The binder covers a largely hydrophobic surface of TrmB, a tRNA methyltransferase from Streptococcus, made up of a helix, neighboring strands and the loops around them. All structures and binding outcomes here come from computation, and none has been measured.

Target sequence: MRVRRRKGAKEHLENNPRYVILKPEEVKGHWQEVFGNDHPIHIEVGSGKGHFITGMAAKNPQINYIGIDIQVSVLSHALDKVLDSQLPNVKLMLADGSSLMHYFADGEIDLLYLNFSDPWPKKRHEKRRLTYKSFLDTYKKILPEKGEIHFKANFKLKLA

Starting binder, a 63-residue minibinder: QMSPKEINEVLDEIPPSITAELTPESLIVIRYQDNGGIDREAVVDSIPAQLERLREILEELRQ

Predicted starting complex, target first:
């Protein structure tokens, strides 16, 4: 599925630094300071237009949520939802799922949700295929011992 | 490769009796009981492979 460009999407993100972390590499190891509390931090990789993460954040004000997507236009729609609900426990960031250890310290994230809103990379990216599509070592590093990766509410992968 | 729609259809059908664990060696072990009541394990090394194997297991269990 091809995501349509949204005019002014990048500017929209840049104009909302309360919710959008533009330089997440500078926050690594300091996410509690960004949220201003010591609540558990849950992330969604592939947050899409924010339906799941905003619903979870509204339901669980005692948990901090980070919505992560690589696509600017998609994340700008998620920002609209965060703004509409004024959710103080949500942050958004642009990132590739393969780069998460650049943004999170070891064990800094308490739970990971995977969302499959976009197709896998095209054939011409095949040289990165095994590393890009696996991500398992990255997820193990940023999650705690016996952490979990949730694929929607129905299925999860538990770290041993 | 599965599309996002196909992935979500698989995930929606997984019963609680099918479980998965990520080992220290970064392998995914899927455990389920087959239609004959035999406990089975499938081992894969990536999340895309996990999703494909789950689809195959669901097809097996429908027979």
């Amino acid at each position: 599925m091809r995501v349509r460009r949204r005019k002014g999407a990048k500017e929209h993100l840049e104009n909302n630094p309360r919710y959008v972390i533009l330089k997440p590499e500078e926050v690594k190891g300091h996410w509690q300071e960004v949220f201003g509390n010591d609540h558990p931090i849950h992330i969604e990789v592939g947050s899409g237009k924010g339906h799941f993460i905003t619903g979870m954040a509204a339901k669980n004000p005692q948990i901090n949520y980070i919505g992560i997507d690589i696509q600017v236009s998609v994340l700008s729609h998620a920002l609209d939802k965060v703004l509409d609900s004024q959710l103080p426990n949500v942050k958004l960031m642009l990132a590739d799922g393969s780069s998460l250890m650049h943004y999170f310290a070891d064990g800094e994230i308490d739970l990971l949700y995977l969302n499959f809103s976009d197709p896998w990379p095209k054939k011409r990216h095949e040289k990165r295929r095994l590393t890009y599509k696996s991500f398992l070592d990255t997820y193990k590093k940023i999650l705690p011992e016996k952490g979990e990766i949730h694929f929607k509410a129905n299925f999860k992968l538990k770290l041993a | 490769q599965m599309s996002p729609k196909e992935i979500n259809e698989v995930l929606d059908e997984i019963p609680p009796s099918i479980t998965a664990e990520l080992t220290p060696e970064s392998l995914i072990v899927i455990r389920y009981q087959d239609n004959g009541g035999i406990d089975r394990e499938a081992v894969v090394d990536s999340i895309p492979a996990q999703l494909e194997r789950l689809r195959e297991i669901l097809e097996e269990l429908r027979q």

At the start, the binder's first strand pairs with the target backbone at Lys158 and Ala160. Its first helix lies against the target's Phe116, Phe151 and Lys152, and its second reaches Trp120, Leu136 and Phe155. Every swap is made in the binder.

With Asp12→Thr and Glu25→Asp, predicted binding weakens sharply. The variant has no reliable placement on the target. Threonine cannot keep the first-helix salt bridge from Asp12 to the target's Lys152, while Glu25, in a loop, only grazes Lys140. Neither swap can be blamed alone.

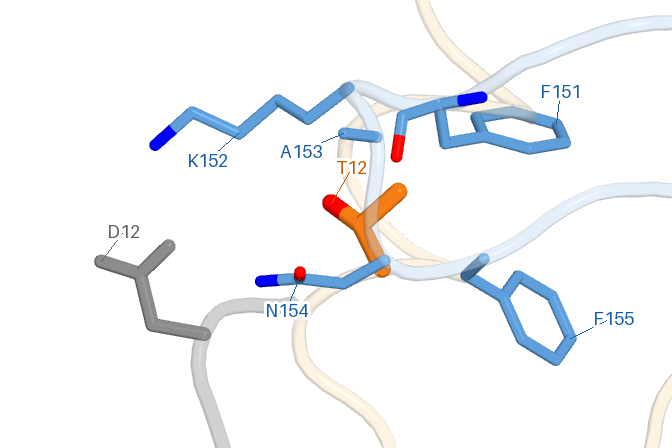
Asp12→Thr laid onto the earlier design's pose near Lys152, with the old side chain gray, the new one orange and target residues blue. The close-ups each come from a single predicted structure, whose polar contacts are dashed; some don't hold up in repeat predictions, and the text doesn't count them.

Modelled binding after Ile7→Arg, Asn8→Phe and Glu21→Leu is much reduced, again without a dependable pose. In the first helix, Ile7 rests on the target's Phe116 and Asn8 on Lys152, while Glu21 meets Ala160 from the strand. A charge beside the phenylalanine ring may be one cost.

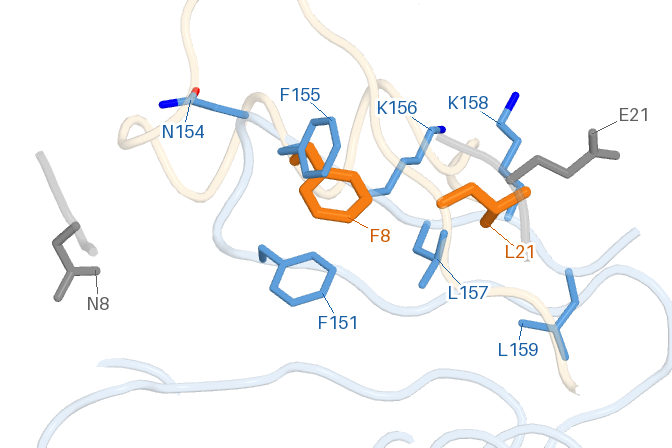
Glu21→Leu and Asn8→Phe laid onto the earlier pose, near the target's Phe151 and Asn154 through Leu159.

Introduce Glu21→Asp, Ile28→Arg and Asp45→Leu, and the prediction is a steep decline in binding. No clear docking emerges. Ile28, on the second strand, covers the target's Leu136 and Leu157, where arginine is plausibly a poor fit. The other swaps shorten the side chain beside Ala160 and remove a loop charge at the edge of Leu136.

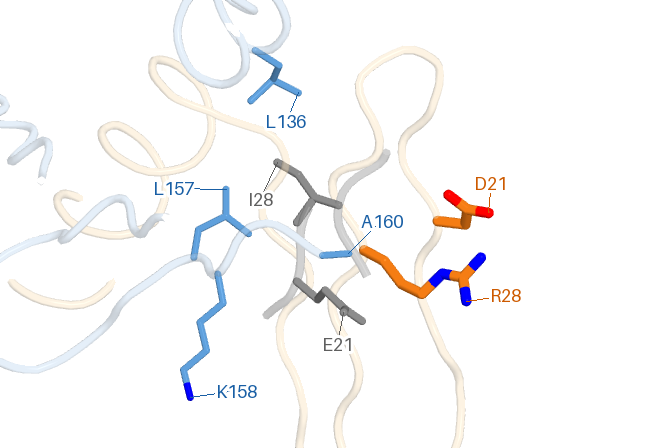
Ile28→Arg and Glu21→Asp laid onto the earlier pose, with the target's Leu136, Leu157, Lys158 and Ala160.

Ser26→Ala, Gln50→Lys and Leu54→Glu together are a large predicted loss for binding, leaving the pose uncertain. Alanine lacks the hydroxyl with which Ser26, on the second strand, can hydrogen-bond to the target's Asp137 and Lys140. The two second-helix swaps bring charges toward Phe155, which Leu54 covers and Gln50 skims, and burying them there is probably costly.

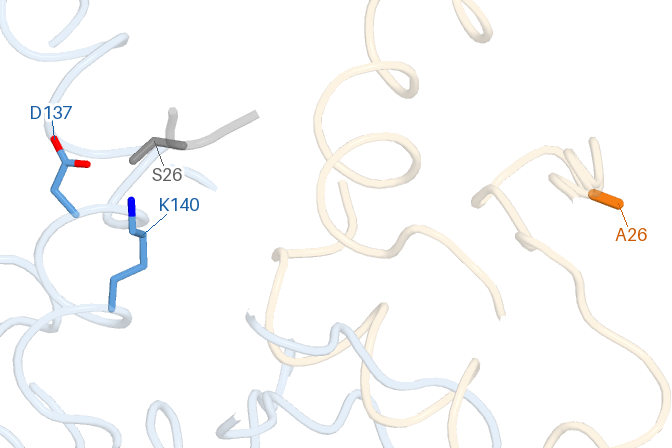
Ser26→Ala laid onto the earlier pose, beside the target's Asp137 and Lys140.

If the binder acquires Ala20→Asp, Glu25→Trp and Pro48→Trp, the complex is expected to be far less stable. Its geometry cannot be settled. Ala20 touches the target's Phe155 and pairs with the Lys158 backbone, an awkward setting for a carboxylate. Pro48, early in the second helix, meets Trp120, where a bulky ring may not fit.

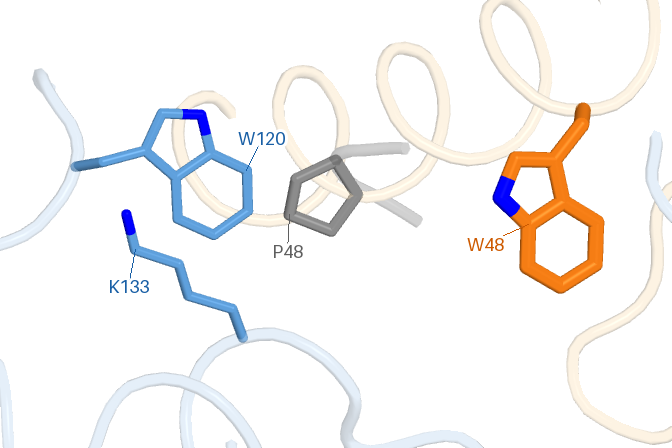
Pro48→Trp laid onto the earlier pose, with the target's Trp120 and Lys133.

For Asp12→Leu, Leu22→Phe and Thr23→Tyr, computed binding falls well below the best design so far. No trustworthy pose results. Leu22 sits among the target's Leu136, Lys140, Leu157 and Leu159 while its backbone bonds to Lys158 and Ala160. Two adjacent aromatics could crowd this strand pairing, and the salt bridge from position 12 also goes.

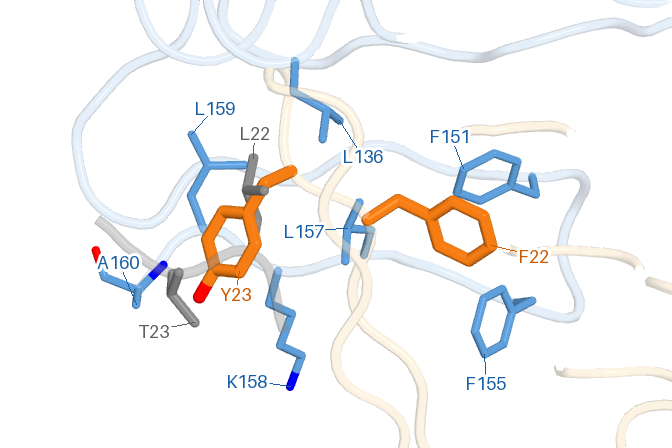
Leu22→Phe and Thr23→Tyr laid onto the earlier pose, near the target's Leu136 and Leu157 through Ala160.

With Gln50→Met, Leu51→Phe and Glu52→Tyr, predicted binding improves. All three lie in the second helix. Met50 settles against the target's Phe151 and Phe155, which glutamine only brushed, and Phe51 adds Phe151 to the existing Phe116 contact. Position 52 makes no consistent contact either way. Fuller nonpolar cover of the rings is a likely explanation, though the binder's Leu11 also trades its Phe116 contact for a backbone hydrogen bond to Asn154. This variant becomes the best design so far.

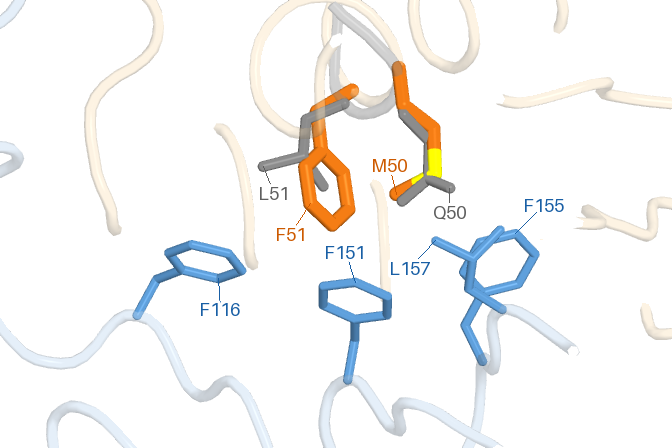
Gln50→Met and Leu51→Phe beside the target's Phe116, Phe151, Phe155 and Leu157.

Modelled binding after Ile7→Tyr and Leu54→Ile is improved. Tyr7 gives up the target's Phe116 and only skims Trp120 and Phe151, while Ile54 stays on Phe155. The binder's Leu11 loses its Asn154 bond and Phe155 contact, and Asp12 loses its salt bridge to Lys152. The contacts do not explain the gain, but that bridge appears dispensable here. Both swaps are carried forward.

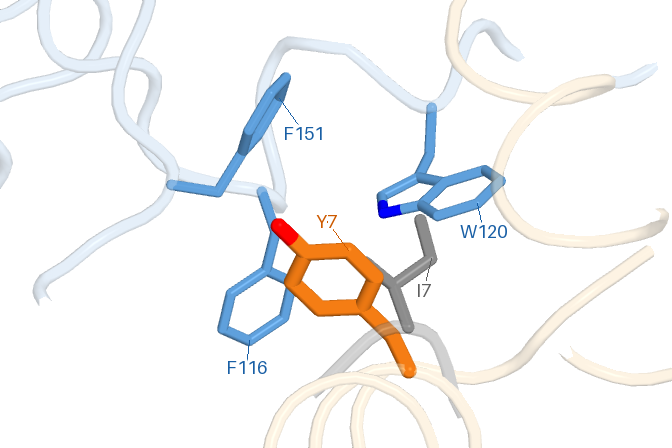
Ile7→Tyr with the target's Phe116, Trp120 and Phe151.

Introduce Gln1→Met and Ser26→Pro, and predicted binding hardly shifts. The previously free first residue now reaches the target's Trp120 and His125. Pro26 exchanges hydrogen bonds to Asp137 and Lys140 for close contact with Leu136 and Asp137. New packing may offset the lost bonds, and neither swap is kept.

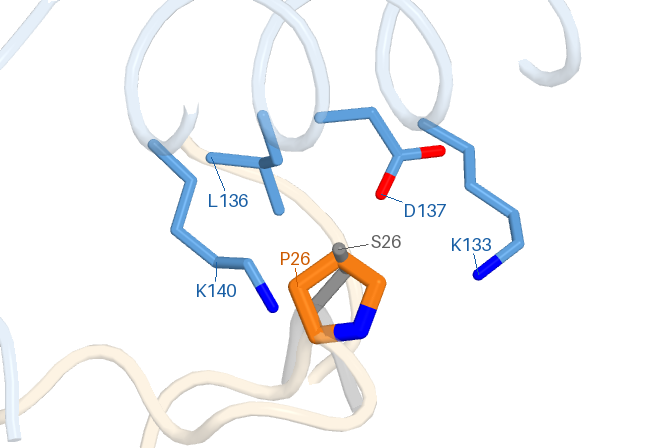
Ser26→Pro among the target's Lys133, Leu136, Asp137 and Lys140.

Leu11→Phe, Leu22→Ile and Glu25→Tyr amount to a large loss in computed binding. Ile22 keeps the strand pairing but no longer reaches the target's Leu136, perhaps because it branches closer to the backbone. Phe11 stays on Phe151 and Lys152 and trades Asn154 for Phe155, while position 25 remains peripheral. New contacts from the binder's Ile47 and Met50 to Leu157 do not rescue the variant.

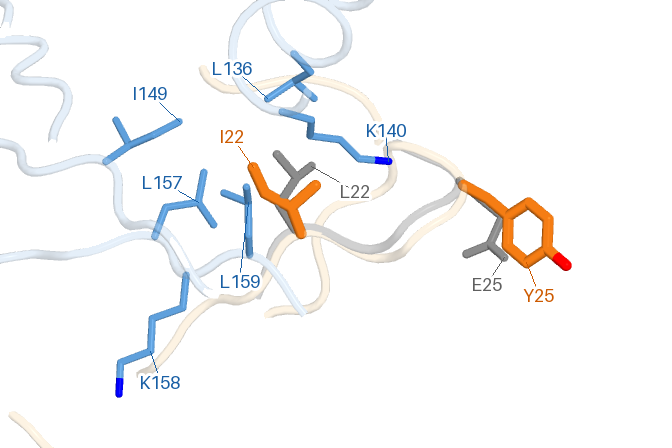
Leu22→Ile and Glu25→Tyr near the target's Leu136, Lys140, Leu157 and Leu159.

If the binder acquires Gln1→Phe, Leu11→Pro and Pro24→His, the complex is expected to be about as stable as before. Pro11 leaves the target's Phe151, Lys152 and Asn154 and merely grazes Ala153, while Phe1 brushes Lys122. His24 retains the loop's backbone hydrogen bond to Lys140. The pose shifts, so this tolerance may reflect a different fit. The swaps are not kept.

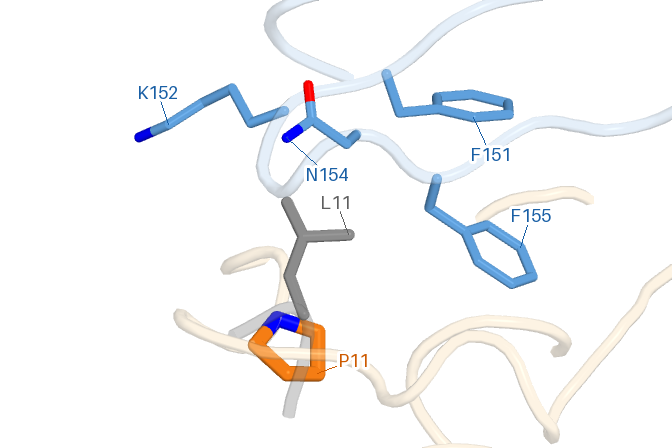
Leu11→Pro beside the target's Phe151, Lys152, Asn154 and Phe155.

For Ile18→Val and Glu21→Tyr, modelled binding holds steady against the best design so far, which stays in place. Loop position 18 remains at the fringe of the target's Phe155. Tyr21 adds Lys158 to its Ala160 contact with no evident benefit, suggesting that this side of the strand is permissive.

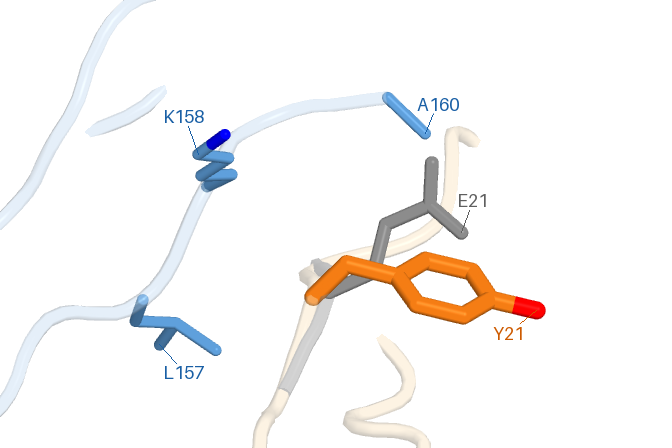
Glu21→Tyr alongside the target's Leu157, Lys158 and Ala160.

With Glu25→Trp, Asp45→Asn and Pro48→Val, predicted binding weakens greatly. The binder can no longer be placed reliably. The two loop positions have only glancing contacts, whereas Pro48 rests on the target's Trp120 and Tyr132. Proline may supply both fit and rigidity, but both variants replacing it also carry Glu25→Trp, so the cause stays open.

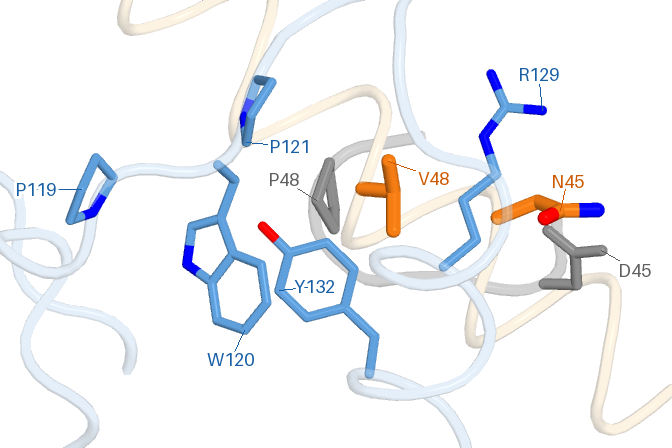
Pro48→Val and Asp45→Asn near the target's Trp120, Arg129 and Tyr132.

Computed binding after Leu11→Trp and Asp12→Thr is strongly reduced. Trp11 leaves the target's Phe151, Lys152 and Asn154 for Pro119, and position 12 moves from a faint contact with Asn154 to one with Ala153. The binder's Phe51 also reaches Pro119, and its Arg55 meets Trp120. The large indole may force a less favorable seating.

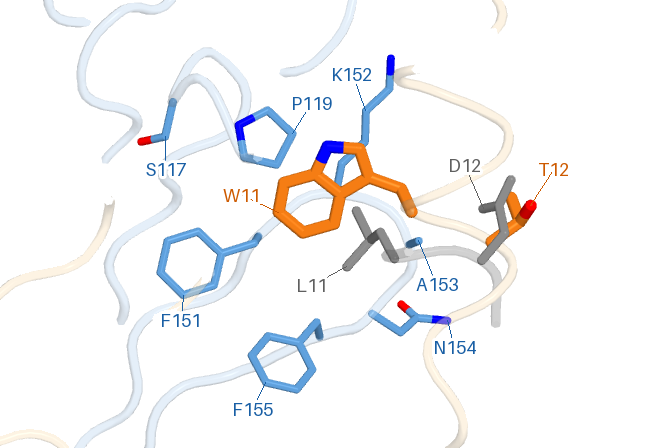
Leu11→Trp and Asp12→Thr with the target's Pro119 and Phe151 through Phe155.

Introduce Tyr7→Phe, Pro24→Asp and Phe51→Tyr, and predicted binding declines steeply. Phe7 regains the target's Phe116, and Asp24 keeps the backbone bond to Lys140. Position 51, which in the best design so far touches Phe151 and Phe155, retains only Phe151. A hydroxyl may be unwelcome among these rings, although the swap is not tested alone.

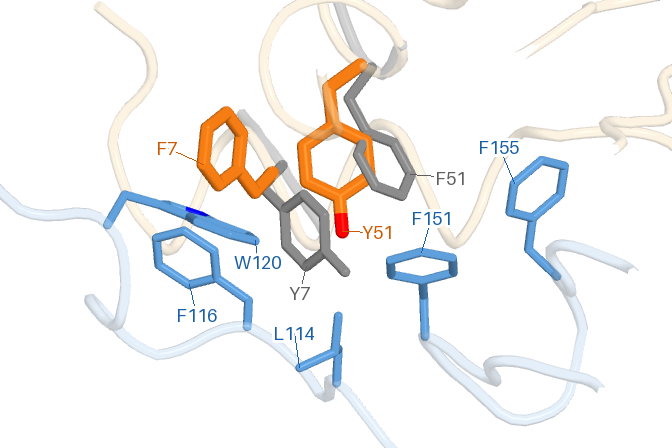
Tyr7→Phe and Phe51→Tyr among the target's Phe116, Trp120, Phe151 and Phe155.

Leu11→Met, Glu21→Gln and Leu22→Lys are a large loss for modelled binding. Lys22 brings a positive charge close to the target's Lys140 and loses Leu136, Leu157 and the backbone bond to Ala160. The binder's Pro24 and Ser26 also lose their hydrogen bonds to Lys140. Met11 stays on Phe151 and Lys152, and Gln21 gains a bond to the Ala160 backbone, so repulsion and lost packing at position 22 seem the likeliest causes.

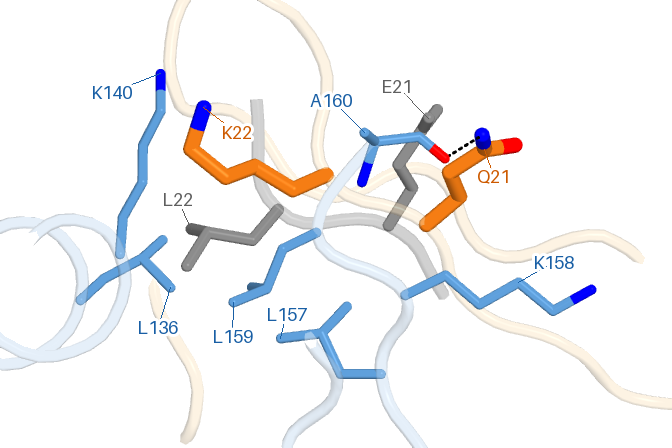
Leu22→Lys and Glu21→Gln beside the target's Leu136, Lys140 and Leu157 through Ala160.

The best design overall carries Ile7→Tyr, Gln50→Met, Leu51→Phe, Glu52→Tyr and Leu54→Ile. It is predicted to bind far better than the start, with a confidently modelled interface.

Final sequence: QMSPKEYNEVLDEIPPSITAELTPESLIVIRYQDNGGIDREAVVDSIPAMFYRIREILEELRQ

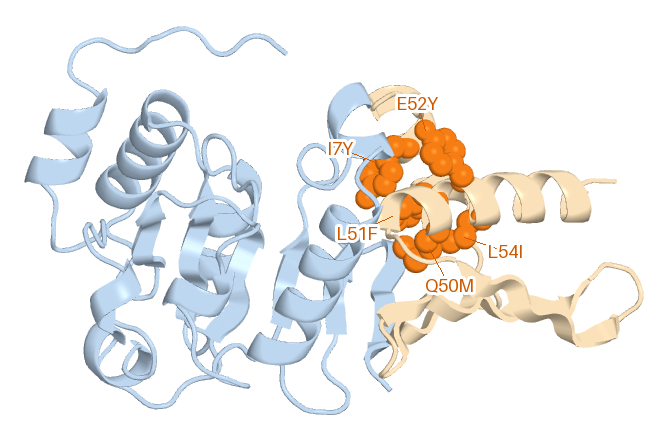
The whole final complex, with the target pale blue, the binder pale orange and side chains that differ from the start as orange spheres.

The predictions favor a binder that pairs a strand with the target's Lys158 and Ala160 and covers the nonpolar surface alongside. On that strand they favor a small Ala20 and leucine at 22, with Ile28 sharing the cover of the target's Leu136 and Leu157. On the second helix they favor Met50, Phe51 and Ile54 over the target's Phe151 and Phe155, with Ile47 on Leu136 and Phe151 and Pro48 against Trp120 and Tyr132. Leu11 suits the retained pose, while the Asp12 salt bridge seems optional and positions 18 and 21 allow some variation.

Because the swaps come in groups, the cautions are inferences. The predictions disfavor charges facing the target's leucines and phenylalanines, a positive charge near its Lys140, large aromatics at binder position 11, a hydroxyl at 51, and replacement of Leu22 or Pro48. Every variant altering Glu25 also fares poorly, though its faint contacts do not say why.